Biochemist: The target is an NTF2 fold immunity protein domain-containing protein from Enterobacterales: MNQSVAMSNESPEILVRQFQQDYMEWNDYAFSLMGSKPDEYTELADKAWRRLLTKYTLPDFVGEPIAFGSESSHDPKKEKILSVVKSTNNITVVTTQYIVPDGYSPIYEYYLIFQDGRWYLTQVYFVDEGQLYPGL

The starting minibinder is: MKLTFEVTPENKVKVKNKPSEKTEELAKEYAELIGEDPYAFIKSPDGKIKVRVNKDGSMLITIDID

Predicted starting complex, target first:
Amino acid sequence: MNQSVAMSNESPEILVRQFQQDYMEWNDYAFSLMGSKPDEYTELADKAWRRLLTKYTLPDFVGEPIAFGSESSHDPKKEKILSVVKSTNNITVVTTQYIVPDGYSPIYEYYLIFQDGRWYLTQVYFVDEGQLYPGL
Amino acid sequence: MKLTFEVTPENKVKVKNKPSEKTEELAKEYAELIGEDPYAFIKSPDGKIKVRVNKDGSMLITIDID
């Protein structure tokens, strides 16, 4: 059974949840390397990030430099989907909130396009005070 | 209680939840500690400090002060 092919044909919401999980695993991998391989971690984390991007983005997509922390900015168990807005031209925006109880819960916007029989992630924005900050 | 603050790439400190004179002062104290030893602070062996890093290099820092 080829779960990656079946998941690539699924809804925008399912793709977002898959990305959140993979992002969290990548963040935690990169963070662990900072301690265990201090001279190599940037290169290793960057290579893993680029592989993650190829699973979700269009072939010519060029992502931002890596950034990771002790806690992932994306987590399917902590992020609640607030809305899914479909527009013309096969674009969908999935809005989430990363829930931090009694703290600050940031808003994210996932932009997706349906092309070649599947959904692609074109950008993820952190939304802060009316501004959009790219996260891919 | 959790305190969330942002440290911008320009090292400005900004409380994100329930800003007050007390929480602003506390956030500035933690930001100074981060500046002295960022690696040890980020590792947070007791798990009470969580750091999420944005692509522009800013940090969202959540501290559990129970």

Structural biologist: Every structure and outcome here is a computed prediction, not a laboratory measurement.

Biochemist: Would R52M/K55W change the starting design's predicted binding?

Structural biologist: Yes, it is predicted to weaken. Binder Arg52 originally lies against target Glu71, Ser72, Ser73 and Tyr98, forming a salt bridge with Glu71, while binder Lys55 meets target Trp49, Glu64 and Gly135. The mutant cannot be placed reliably. Methionine cannot keep that salt bridge, but either replacement could be responsible. The starting design remains the incumbent, our best so far.

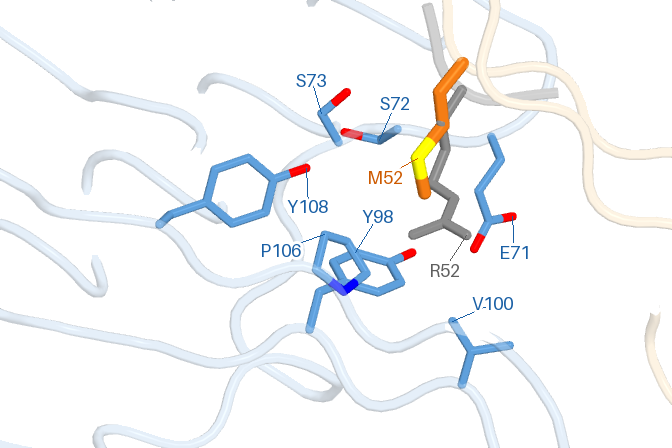
R52M near target Glu71, Ser73 and Tyr98, with the old side chain gray, the new one orange and target residues blue. In every panel, a dashed line is a polar contact in that particular model; the text goes by what most predictions agree on, which may be fewer bonds.

Biochemist: Does modelled binding rise after K43Y/R52H?

Structural biologist: No, it falls steeply, with no dependable pose. Binder Lys43, in a loop, has no lasting target contact to lose, so I suspect position 52: histidine is shorter than arginine and mostly neutral, a poorer partner for target Glu71.

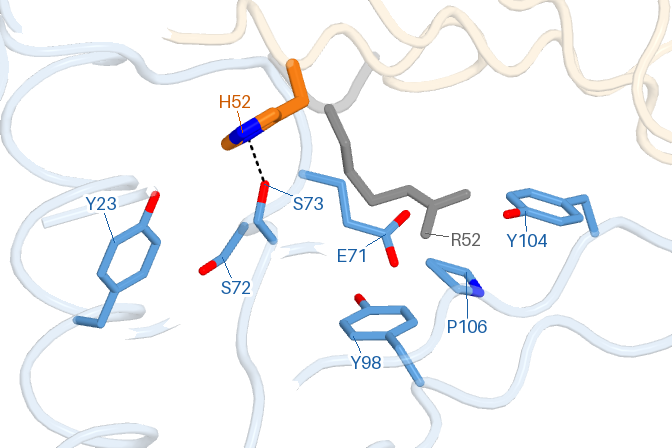
R52H near target Glu71, Ser72 and Tyr98.

Biochemist: Can K14R/N54A out-bind the incumbent in the prediction?

Structural biologist: No, it falls far short, and its placement is uncertain. In the incumbent, binder Lys14 pairs with target Glu129, and binder Asn54 rests on target Phe126. Arginine keeps the charge but changes its geometry, while alanine removes packing surface. Either might matter.

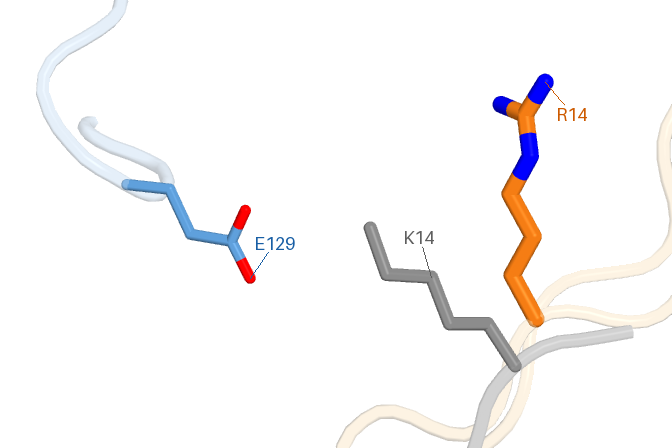
K14R near target Glu129.

Biochemist: Judge N17E: does predicted binding drop?

Structural biologist: Yes, it drops, leaving no trustworthy pose. The binder's loop residue Asn17 hydrogen-bonds to the backbone of target Asp102 and lies against Gly103 and Tyr104. Glutamate lacks the amide's donor group and brings negative charge near an aspartate, which may be unwelcome.

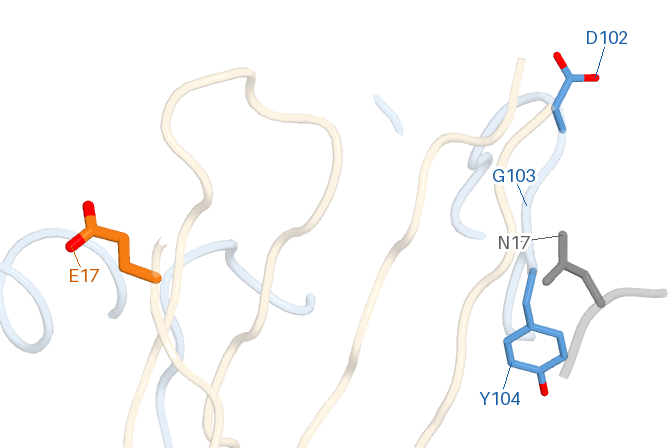
N17E overlaid on the earlier pose, near target Asp102, Gly103 and Tyr104.

Biochemist: Is N17I/R52K expected to bind less well than the incumbent?

Structural biologist: Yes, far less well, and no convincing complex emerges. Isoleucine's side chain cannot hydrogen-bond to target Asp102. Lysine stays positive near target Glu71 but lacks arginine's broad, flat tip. Both losses could contribute.

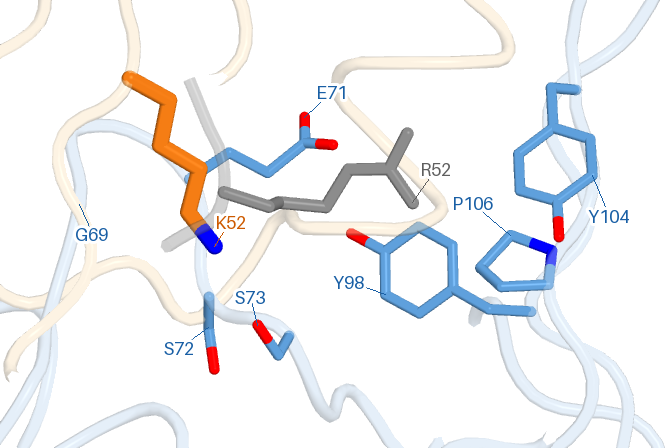
R52K overlaid on the earlier pose, near target Glu71, Ser73 and Tyr98.

Biochemist: Would G35K/K55T bind any differently in the model?

Structural biologist: Yes, more strongly, so it becomes the incumbent. Binder position 35, in the first helix, has no steady contact before or after. Binder Thr55 keeps target Glu64 and Gly135 but gives up Trp49 and a hydrogen bond to the Pro65 backbone. Target Asp102 now bonds to the backbone of binder Lys2 instead of to Asn17, and binder Asn54 leaves target Phe126. A compact threonine may suit this loop, though neither replacement is isolated.

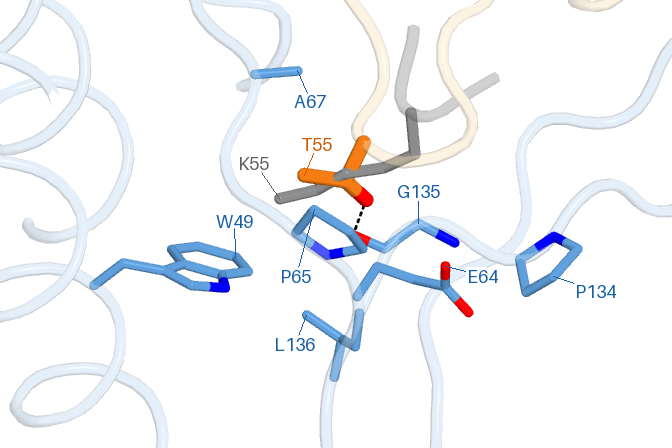
K55T near target Trp49, Glu64, Pro65 and Gly135.

Biochemist: Tell me whether computed binding rises after I49S/L60W.

Structural biologist: No, it falls sharply, and the pose is unresolved. Binder Ile49 only grazes target Ser70, whereas binder Leu60 sits against target Tyr104 and Phe126. Tryptophan may crowd those rings, or serine may undermine the binder's third strand.

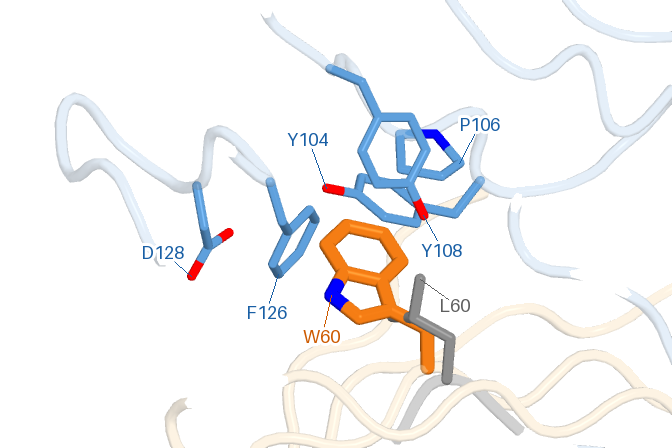
L60W overlaid on the earlier pose, near target Tyr104, Pro106 and Phe126.

Biochemist: Can N17Y beat the incumbent's predicted binding?

Structural biologist: No, it falls far short, without a credible pose. Binder Asn17 still nestles against target Gly103 and Tyr104. Since glutamate also fares poorly, this spot probably prefers a small, neutral side chain.

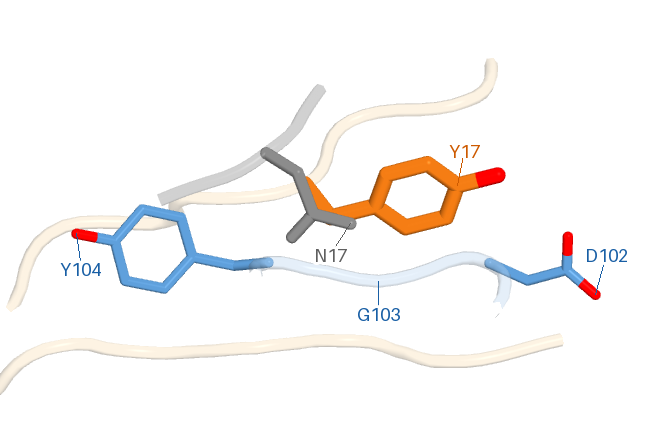
N17Y overlaid on the earlier pose, near target Asp102, Gly103 and Tyr104.

Biochemist: Consider E6F/I49V: does modelled binding drop?

Structural biologist: No, it climbs, and both replacements carry forward. Binder Glu6, on the first strand, sits near the like-charged target Asp128; phenylalanine instead packs against target Phe126 and Tyr133. Binder Val49 skims target Ser70 just as isoleucine does. Binder Pro9, Lys16 and Ile42 also gain contacts with target Tyr133, Glu129 and Ser70, respectively. Trading repulsion for aromatic packing is a plausible explanation, though valine may contribute.

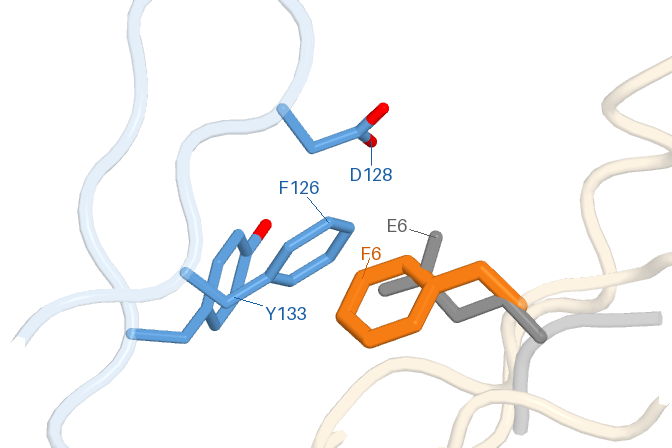
E6F near target Phe126, Asp128 and Tyr133.

Biochemist: Is K16E/L60I predicted to bind less well than the incumbent?

Structural biologist: Yes, much less well, with no reliable placement. Binder Lys16 lies on target Tyr104 and forms salt bridges with Asp128 and Glu129, which glutamate would probably repel. Isoleucine's different branching could also disturb the fit of binder position 60 against target Tyr104, Pro106 and Phe126.

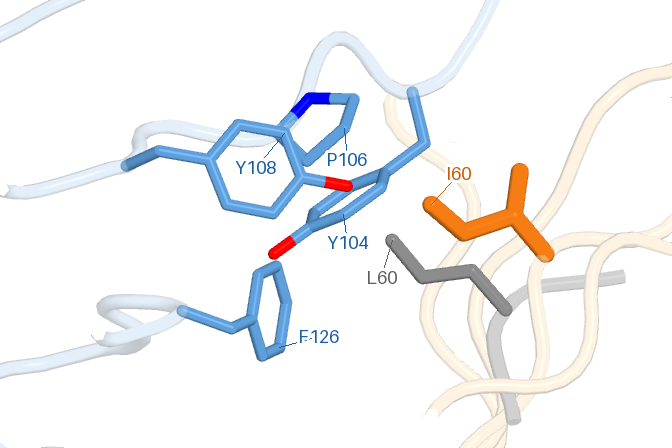
L60I near target Tyr104, Pro106 and Phe126.

Biochemist: Would K16Y alter predicted binding?

Structural biologist: Yes, it weakens. Binder Tyr16 touches target Tyr104 and Phe126 and hydrogen-bonds to Asp128, but the salt bridges vanish. The pose shifts: among other changes, binder Lys2 gains target Val100 while binder Pro9 loses target Tyr133. The new contacts apparently do not make up for the positive charge.

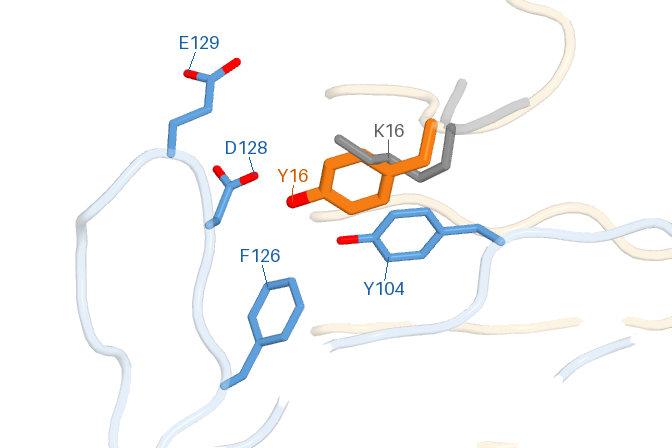
K16Y near target Tyr104, Phe126, Asp128 and Glu129.

Biochemist: Does computed binding rise after F6D/V53L?

Structural biologist: No, it plunges, and the complex is poorly defined. Aspartate removes the ring lying against target Phe126 and Tyr133 and returns negative charge near Asp128. Binder Val53 fits against target Ala67 and Phe68, where leucine may be too long. Their effects cannot be separated.

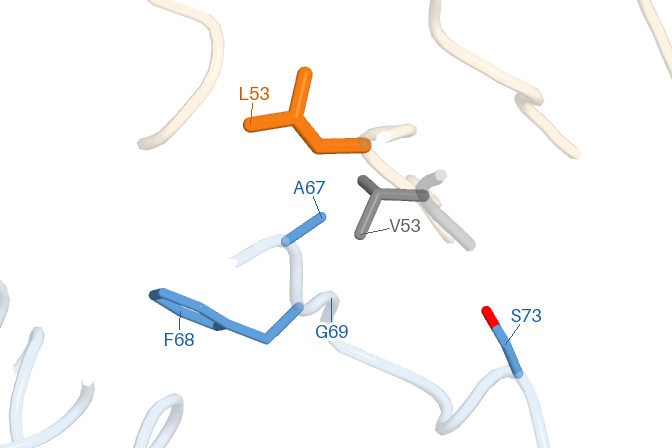
V53L near target Ala67, Phe68 and Ser73.

Biochemist: Can R52F/L60F out-bind the incumbent in the model?

Structural biologist: No, it trails badly and has no settled pose. Phenylalanine at binder position 52 cannot form the salt bridge with target Glu71. At binder position 60, a rigid ring may fit target Tyr104, Pro106 and Phe126 less comfortably than leucine.

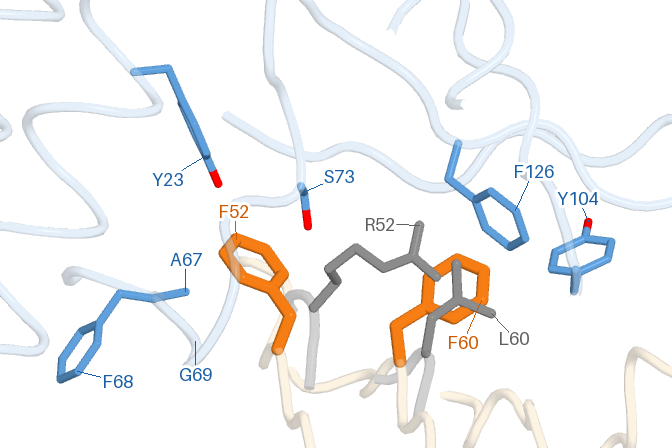
R52F/L60F near target Phe68, Ser73, Tyr104 and Phe126.

Biochemist: Judge K16N/N54A: does predicted binding drop?

Structural biologist: Yes, it drops a long way. Binder Asn16 keeps target Tyr104 but has no salt bridges to Asp128 and Glu129, and binder Ala54 loses asparagine's contact with target Tyr133. The backbone hydrogen bond from binder Val53 to target Ser73 also goes. This again suggests that the lysine's charge matters, although alanine may share the blame.

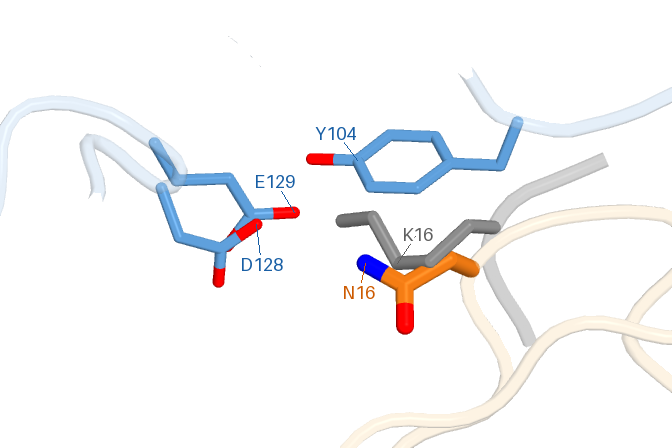
K16N near target Tyr104, Asp128 and Glu129.

Biochemist: Is F6Y/Y39P expected to bind less well than the incumbent?

Structural biologist: Yes, far less well. Binder Tyr6 retains target Phe126 but loses Tyr133. Binder Tyr39 leans on target Met34 and Phe68, whereas proline makes no stable contact, and binder Thr55 loses its hold on target Pro134 and Leu136. Proline may distort the binder's second helix, and the added hydroxyl at position 6 may also interfere.

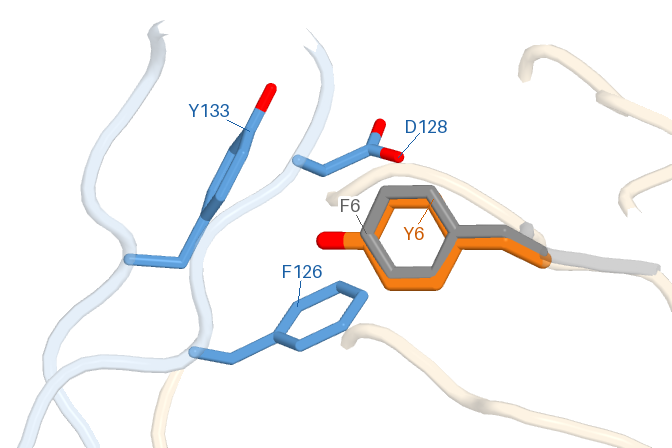
F6Y near target Phe126, Asp128 and Tyr133.

Biochemist: Would R52K/L60T bind any differently in the prediction?

Structural biologist: Yes, more weakly. Binder Lys52 keeps most of arginine's packing but loses target Pro106 and the Glu71 salt bridge. Binder Thr60 no longer holds target Tyr104, Pro106 or Phe126. Both side chains may simply lack the necessary reach.

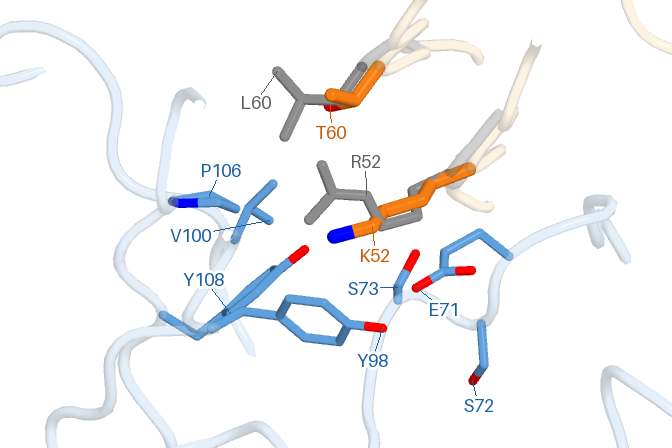
R52K/L60T near target Glu71, Tyr98 and Pro106.

Biochemist: Tell me whether modelled binding rises after Y39F.

Structural biologist: Yes, it rises greatly, making this mutant the incumbent. Only a hydroxyl is removed, yet binder Phe39 has no persistent target contact, where tyrosine meets target Met34 and Phe68. Binder Ile42 also loses target Ser70, and binder Leu60 loses target Tyr104. The contacts do not explain this gain.

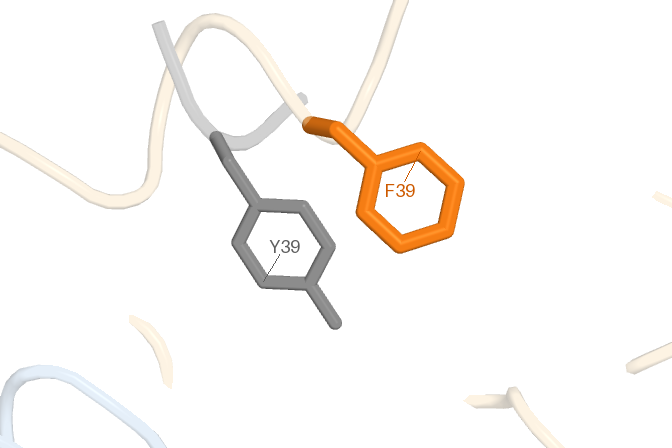
Y39F with the old binder overlaid on the new pose and no target residue close enough to draw.

Biochemist: Can T4W/N54Y beat the incumbent's computed binding?

Structural biologist: No, it falls far short. Binder Trp4 extends threonine's contact with target Tyr104 to Val100 and Gly103. Binder Asn54 only brushes the surface, while tyrosine packs against target Phe126 and hydrogen-bonds to Tyr108. However, backbone bonds from binder Lys2 to target Asp102 and from binder Thr55 to target Pro134 disappear. The extra bulk may pry those backbones apart.

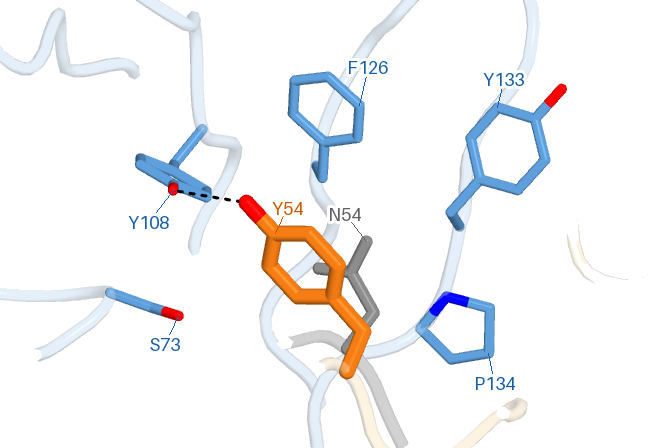
N54Y near target Tyr108, Phe126 and Pro134.

Biochemist: Consider S58W: does predicted binding drop?

Structural biologist: Yes, it drops heavily. Binder Ser58, on the fourth strand, hardly reaches target Tyr133; tryptophan covers target Phe126, Tyr133 and Pro134 and hydrogen-bonds to that proline's backbone. But the pose shifts, and binder Lys2 loses its bond to target Asp102, while binder Val51 loses bonds to target Ser70 and Glu71. Local packing seems to come at the expense of backbone pairing.

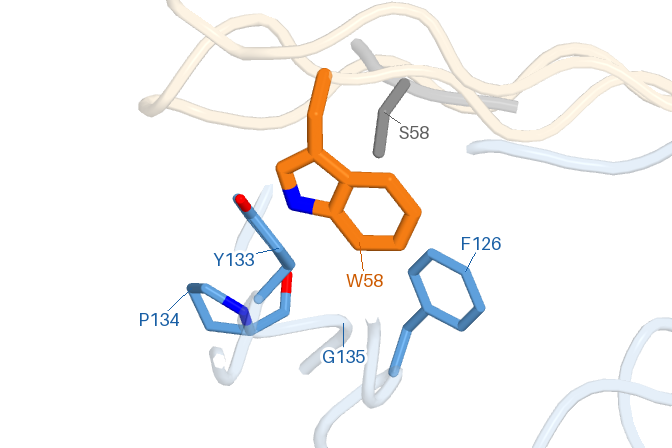
S58W near target Phe126, Tyr133 and Pro134.

Biochemist: Which design comes out best overall?

Structural biologist: The one carrying E6F/G35K/Y39F/I49V/K55T, with a confidently modelled interface and far better predicted binding than the start: MKLTFFVTPENKVKVKNKPSEKTEELAKEYAELIKEDPFAFIKSPDGKVKVRVNTDGSMLITIDID

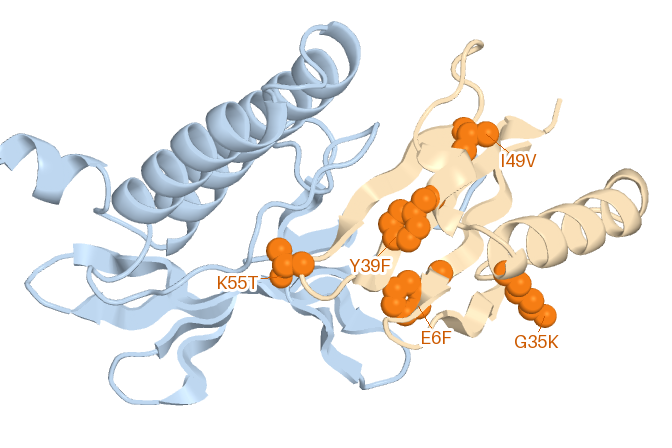
The final complex, with the target pale blue, the binder pale orange and side chains that differ from the start as orange spheres.

Biochemist: What does this target want from a binder?

Structural biologist: The predictions favor preserved backbone pairing: binder Lys2 with target Asp102, binder Val51 with target Ser70 and Glu71, and binder Thr55 with target Pro134. They favor positive side chains facing acidic ones, with binder Lys14 and Lys16 at target Asp128 and Glu129, and binder Arg52 at target Glu71. Hydrophobic packing comes from binder Phe6 on target Phe126 and Tyr133, binder Val53 on target Ala67 and Phe68, and binder Leu60 on target Pro106 and Phe126.

On the binder, they also favor a small, neutral Asn17 and, for unclear reasons, phenylalanine over tyrosine at 39. They disfavor acids at 6, 16 or 17, replacing Arg52 or Leu60, and bulky rings at 4, 54 or 58 that add contacts while backbone bonds are lost. Only positions 16, 17, 39 and 58 have evidence from single replacements, so the other preferences are less certain.